Q: The target is a GerMN domain-containing protein from Planosporangium: MPPDPSAREITPPAGPYQAVVSSAPTAAVPGAMSEKLYLVRGDKLVAVSRQMRVQPSVNDLVRELLAGPTASERDAGLTSALAGANVISGVHLASGAALVEIGSGLQGAGRNDEVLAFAQVVCTLANRPDVNGVAFTRDGHRIGIPRADGSLTQGPLAVADYASLIEDP

The starting binder is a nanobody: QVQLVESGGGLVQAGGSLRLSCTASGRTSSIRSLAWFRQAPGKEREFLATVYISDGVTYYMDSVKGRFTISRDKGKNTVYLQMDSLKPEDTAVYYCTAVDYVRGGYMYWGQGTQVTVSS

Backbone model:
């Protein structure tokens, strides 16, 4: 029987999210940080760069990811499998694990879109040096997450679990 | 809320076959997929195969692909694992799981059924 995890952070703080808005990935502005997000094109993950605060939190990255592609990214064919802001209701970092609470948003998604949605989150968060793994919960319980190979896990996920979906960096 | 009962385990010689079944009962209308896992002594529980309720699509671990077949009875909440060409390394406790849409992928687990493959 898998253990039932009991600890979680329910609501992230209201983000001090102050992105320097750019309609496309650009060369880094002097004194600003660029962070990778993973979006979708042709059933693959594609990294894009966004200008963000120096050292954005896991909450900042999730908010940016849920905002979806910019107009120019959409013109380049990029989409997101994450539907609306209610897909993720909270996230916090504890001892190198990003604990992501799922809201109501993935119900009814096609199987491929579900894999891509989790892959976007895992690859975006686990690309951070301070994140050793990403785990998902619903109402405080670990949930069954599909990997790229179709296997299911309740354990922490890493970029390696979705590497076959990543377009050649 | 969802109860899972496995059956069909037992002792079989290498090269033989077994068919496991698992029946889900209770509040089953929100089940997204049914799956089989196994756990050999001293090892972590490992995923074997899954079937999605909505479209019947299946996935298998490479180590069992071609030997194991997951299927379901469309008229019942019963899932099967046909295991052919069994090897001693297939010896394990086999668990049925059900993954719930309403609870964001929450997994219900059965109690397990023992499969022992003698050489």
């Amino acid at each position: 029987m898998p253990p039932d995890p009991s600890a979680r952070e329910i609501t992230p703080p209201a983000g001090p999210y102050q992105a320097v808005v750019s309609s496309a990935p650009t060369a880094a502005v002097p004194g600003a940080m660029s962070e990778k997000l993973y979006l979708v094109r042709g059933d693959k993950l594609v990294a894009v760069s966004r200008q963000m605060r120096v050292q954005p939190s896991v909450n900042d990255l999730v908010r940016e990811l849920l905002a979806g592609p910019t107009a120019s990214e959409r013109d380049a064919g990029l989409t997101s499998a994450l539907a609306g802001a209610n897909v993720i209701s909270g996230v916090h970092l504890a001892s190198g694990a990003a604990l992501v609470e799922i809201g109501s948003g993935l119900q009814g998604a096609g199987r491929n879109d579900e894999v891509l949605a989790f892959a976007q989150v895992v690859c975006t968060l686990a690309n951070r040096p301070d994140v050793n793994g990403v785990a998902f919960t619903r109402d405080g319980h670990r949930i069954g997450i599909p990997r790229a190979d179709g296997s299911l896990t309740q354990g922490p996920l890493a970029v390696a679990d979705y590497a076959s979906l990543i377009e050649d960096p | 809320q969802v109860q899972l009962v496995e059956s069909g385990g037992g002792l079989v010689q290498a090269g033989g076959s077994l068919r496991l079944s698992c029946t889900a009962s209770g509040r089953t209308s929100s089940i997204r997929s049914l799956a089989w896992f196994r756990q050999a002594p001293g090892k972590e529980r490992e995923f074997l195969a899954t079937v999605y309720i909505s479209d019947g699509v299946t996935y298998y671990m490479d180590s069992v692909k071609g030997r194991f077949t997951i299927s379901r009875d469309k008229g019942k909440n019963t899932v099967y694992l046909q295991m052919d060409s069994l090897k001693p390394e297939d010896t394990a406790v086999y668990y049925c799981t059900a993954v719930d849409y309403v609870r964001g992928g929450y997994m219900y687990w059965g109690q397990g059924t023992q499969v022992t493959v003698s050489s």

A: Every structure and outcome here comes from computational prediction, with nothing measured in an assay.

Q: Binder Asp55, in CDR2, forms a salt bridge with target Arg111. Is the D55T mutant predicted to bind more tightly than the starting design?

A: No, less tightly. It has no reliable pose, probably because neutral threonine cannot replace the charge pairing.

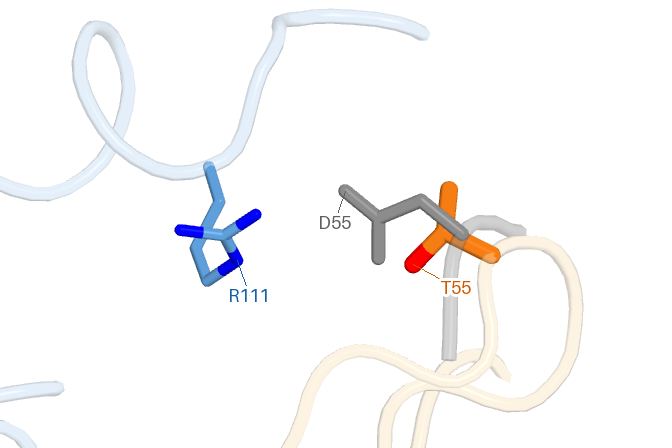
D55T beside target Arg111, with the old side chain gray, the new one orange and the target blue. These views use one predicted model apiece and draw its polar contacts as dashes; the text goes by what most predictions agree on, which may be fewer bonds.

Q: Binder Tyr52 and Tyr59 lie against target Arg111, and binder Gly105 shares a backbone hydrogen bond with target Gly144. How would you classify Y52N/Y59S/G105I?

A: Affinity-reducing, by prediction. Its placement is uncertain, and no single substitution can be blamed.

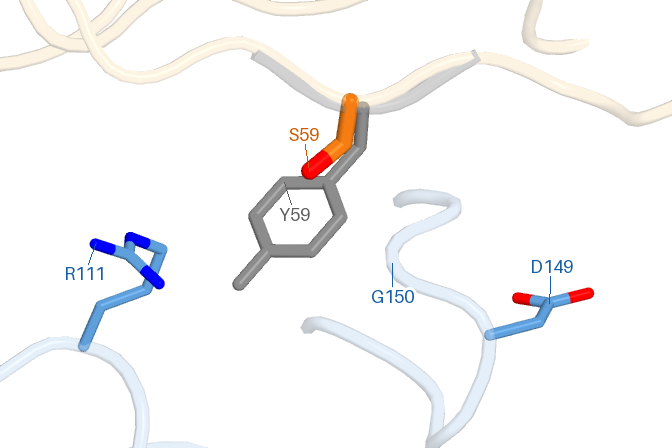
Y59S near target Arg111, Asp149 and Gly150.

Q: Binder Val57, in CDR2, also touches target Arg111. Which way does V57Y move binding?

A: Upward: predicted binding improves, making this the incumbent. Tyr57 keeps the contact, and its ring plausibly offers the flat end of the arginine a broader surface. Binder Tyr59 loses its hydrogen bond to that arginine but gains contact with target Ser151.

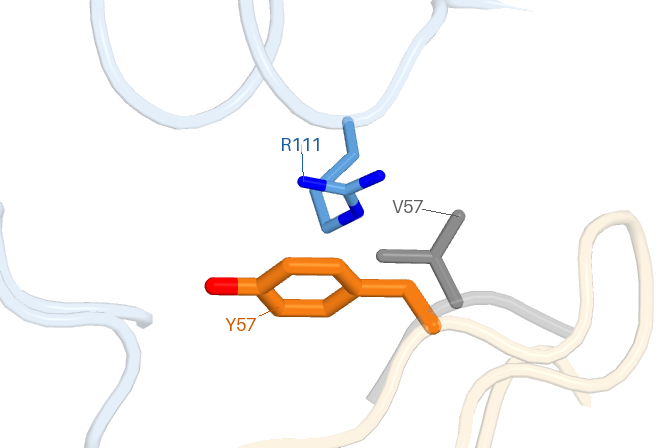
V57Y beside target Arg111.

Q: D55I/Y106F changes the binder's salt-bridging aspartate and a CDR3 tyrosine resting on target His141. Is affinity enhanced over the incumbent?

A: No, it is predicted to be greatly diminished, with no dependable pose. Losing the charge again is a likely cause, though the two effects cannot be separated.

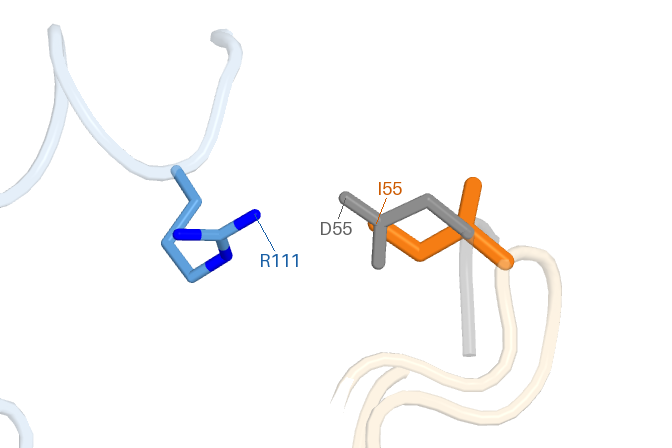
D55I beside target Arg111.

Q: Binder Tyr52 contacts target Arg111, while binder Val99 grazes target Leu152. What happens with Y52A/V99M?

A: Modelled binding gets much weaker, and the pose is unresolved. Alanine may leave a gap, or the longer methionine may not fit.

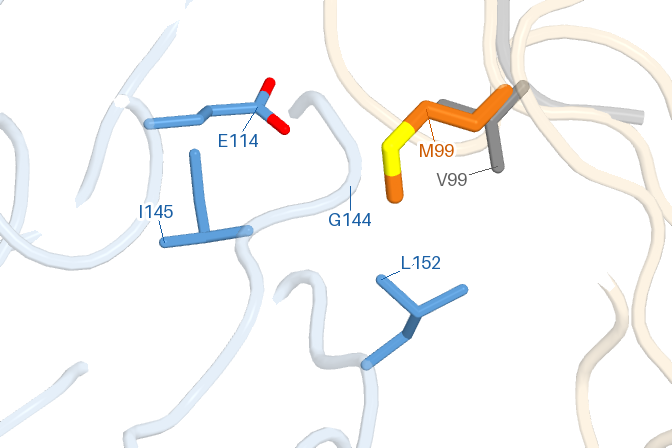
V99M among target Glu114, Gly144, Ile145 and Leu152.

Q: Binder Tyr57 meets target Arg111, binder Tyr59 covers target Asp149 through Ser151, and binder Tyr106 meets target His141. What would you anticipate from Y57N/Y59K/Y106L?

A: A steep decline in predicted binding, without a trustworthy pose. Removing three aromatic rings together probably sacrifices too much contact surface.

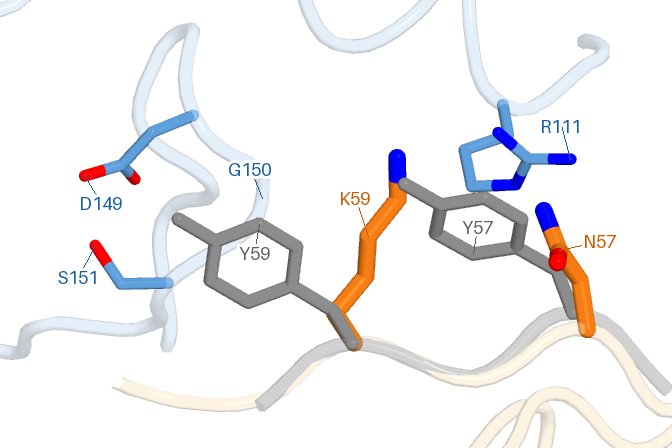
Y59K and Y57N near target Arg111, Asp149, Gly150 and Ser151.

Q: Binder Ser30 and Ser33, in CDR1, make no consistent target contact. Does S30D/S33Y bind more tightly than the incumbent?

A: Yes, far more tightly in the prediction, and both substitutions carry forward. Tyr33 reaches target Pro146 and Leu152, while Asp30 still has no steady partner. The pose shifts: binder Tyr52 gains hydrogen bonds to target Glu114 and the Arg111 backbone, while binder Gly105 and Tyr106 release target Gly144 and His141. Covering a nonpolar patch with a ring is a plausible benefit, but this mutant does not isolate it.

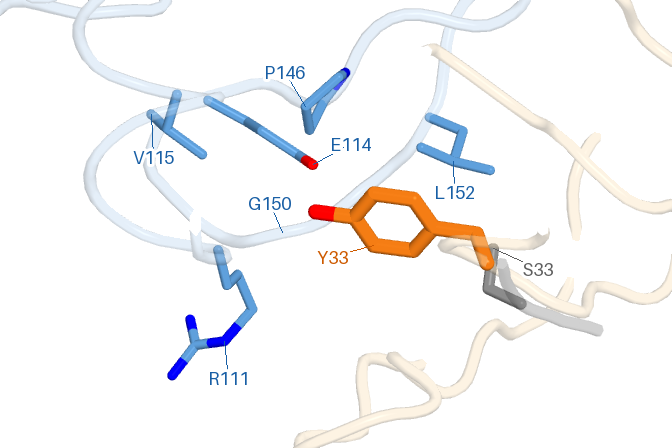
S33Y with target Arg111, Glu114, Pro146 and Leu152.

Q: With binder Tyr33 on target Pro146 and Leu152, how would you classify Y33P?

A: Strongly affinity-reducing, as computed. Proline keeps only the Leu152 contact, and binder Tyr52 loses its new hydrogen bonds. This supports a major role for Tyr33, although proline may also distort the loop.

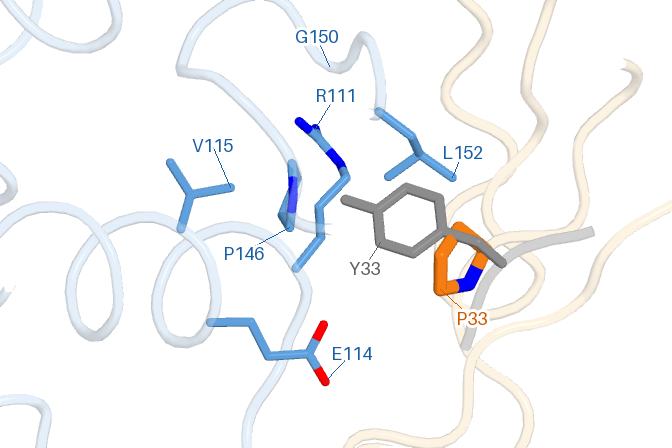
Y33P with target Arg111, Glu114, Pro146 and Leu152.

Q: Binder Ala35 and Val99 brush target Leu152, and binder Asp55 still pairs with target Arg111. In which direction does A35D/D55Y/V99T take binding?

A: Sharply downward in the prediction, with no settled pose. The salt-bridging charge is gone, and polar groups beside a leucine may add to the cost.

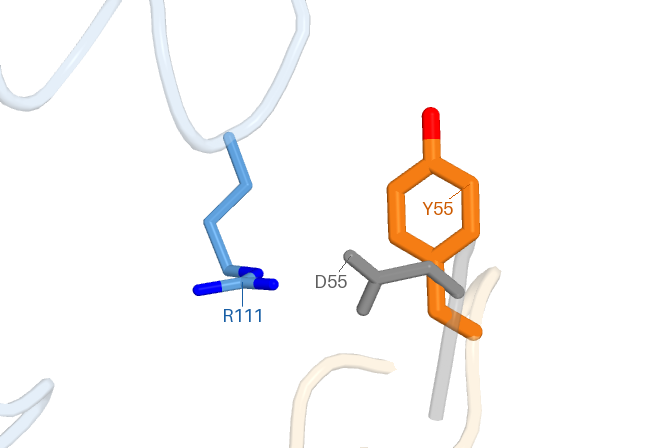
D55Y beside target Arg111.

Q: Binder Tyr57 touches target Arg111 and hydrogen-bonds to the target's Asp149 backbone. Binder Tyr101, in CDR3, sits against target Glu114, Phe118 and Pro146 and bonds to the target's Gly144 backbone. Does Y57A/Y101F enhance affinity?

A: No, expected affinity is much diminished, and no clear pose emerges. Losing the ring at 57, the hydroxyl at 101, or both could be responsible.

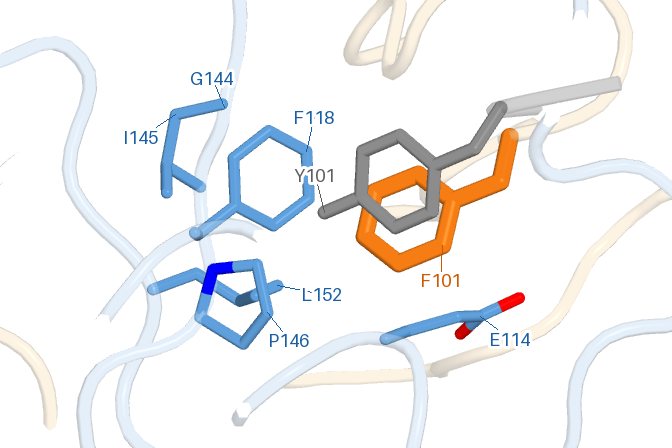
Y101F among target Glu114, Phe118, Gly144 and Pro146.

Q: Binder Val102 only skims target Ser104, Leu106 and Gln107. What happens with Y57V/V102Y, which also restores the valine beside target Arg111?

A: Predicted binding gets much weaker. Binder Tyr102 nestles against target Leu106 and Gln107 and hydrogen-bonds to target Glu114 and Arg138, but binder Arg32 and Tyr52 lose contacts with that glutamate. Val57 still touches target Arg111. The new contacts may simply displace old ones, while the reversion gives up an earlier gain.

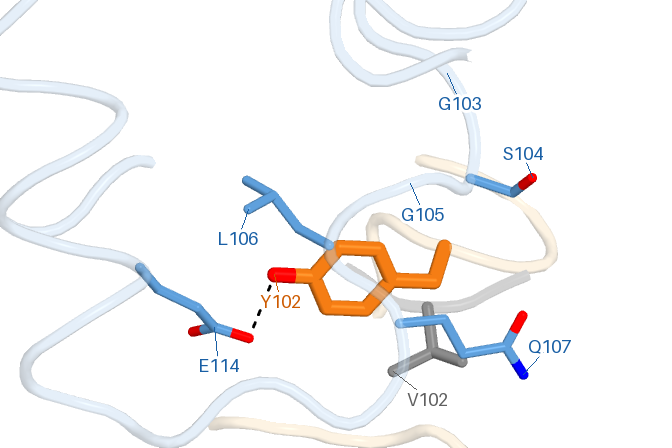
V102Y near target Ser104, Leu106, Gln107 and Glu114.

Q: Binder Tyr52 touches and hydrogen-bonds to both Arg111 and Glu114 of the target. What would you expect from Y52E?

A: A large decline in computed binding, despite a new salt bridge to target Arg111. Binder Tyr33 and Tyr101 both slip off target Pro146. A negative charge near target Glu114 may be repelled, unsettling the surrounding packing.

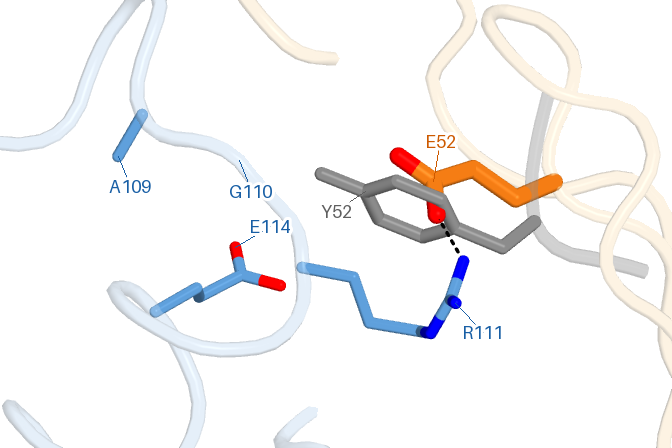
Y52E near target Ala109, Gly110, Arg111 and Glu114.

Q: Binder Ala35 and Thr50 lightly touch target Leu152, and the threonine also grazes target Gly150. Does A35I/T50E bind more tightly?

A: No, far less tightly by prediction, and its placement is unreliable. There may be little tolerance for added bulk or buried charge beside the leucine.

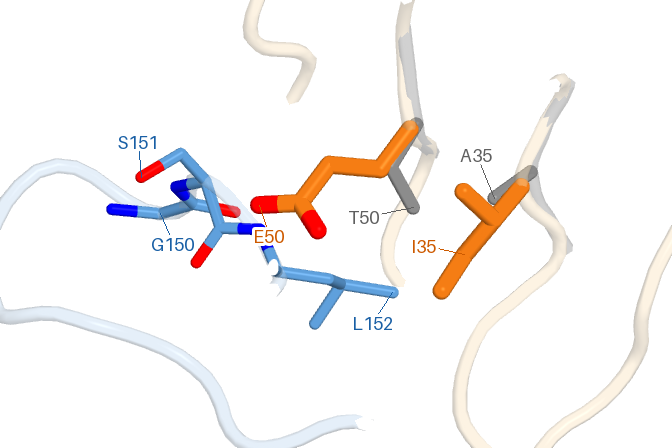
T50E and A35I near target Gly150, Ser151 and Leu152.

Q: Y57K replaces the binder ring that contacts target Arg111 and Asp149. How would you classify it?

A: Affinity-reducing in the model. Lysine puts a positive charge close to the arginine, so repulsion probably compounds the loss of the ring.

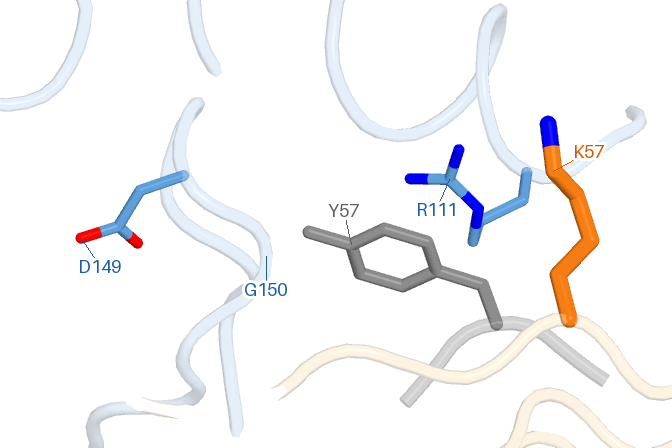
Y57K near target Arg111, Asp149 and Gly150.

Q: Binder Tyr52 holds target Arg111 and Glu114, binder Val102 skims the loop around target Gln107, and binder Tyr106 now rests on target Arg138. Which way does Y52N/V102S/Y106S move binding?

A: Upward: predicted binding improves, and this becomes the incumbent. Asn52 stays against target Arg111, Ser102 touches target Gln107 and bonds through its backbone to target Arg138, and Ser106 just reaches target Ile143. Binder Tyr33 gains a hydrogen bond to target Glu114, binder Val99 meets target Ile143, and binder Tyr101 trades target Pro146 for target Ile102. Smaller side chains may let CDR3 settle better, but no one substitution earns the credit.

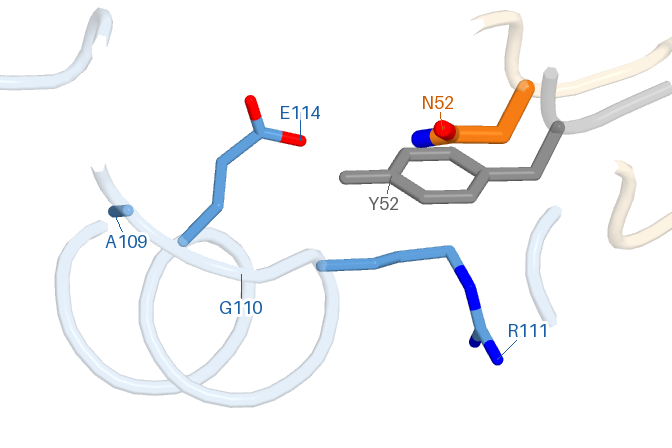
Y52N near target Ala109, Gly110, Arg111 and Glu114.

Q: Which design is best overall?

A: The one carrying S30D/S33Y/Y52N/V57Y/V102S/Y106S, which has a confidently modelled interface and is predicted to bind far better than the start: QVQLVESGGGLVQAGGSLRLSCTASGRTSDIRYLAWFRQAPGKEREFLATVNISDGYTYYMDSVKGRFTISRDKGKNTVYLQMDSLKPEDTAVYYCTAVDYSRGGSMYWGQGTQVTVSS

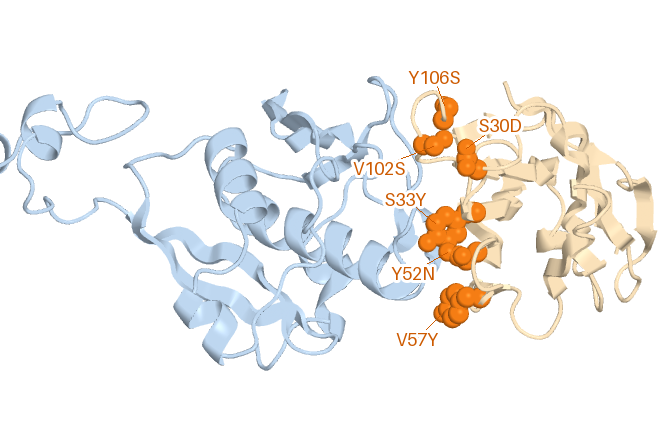
The final complex, with the target pale blue, the binder pale orange and side chains changed from the start as orange spheres.

Q: What does this target want from a binder?

A: The predictions favor surrounding the target's helical Arg111 with an aspartate at binder position 55 and a tyrosine at 57. Position 52 accepts neutral, hydrogen-bonding tyrosine or, in the right company, asparagine.

They also favor covering the target's nonpolar strand residues. Binder Tyr33 lies on target Pro146 and Leu152, with binder Phe47 and Thr50 sharing the leucine and binder Tyr59 covering target Asp149 through Ser151. Binder Tyr101 combines packing against target Phe118, Ile143 and Ile145 with a hydrogen bond to the target backbone. Serines suit binder positions 102 and 106, at least alongside Asn52.

The predictions disfavor removing the charge at 55, or placing lysine at 57, glutamate at 52 or proline at 33. Acidic side chains beside target Leu152 also look risky, though that evidence comes only from combined substitutions.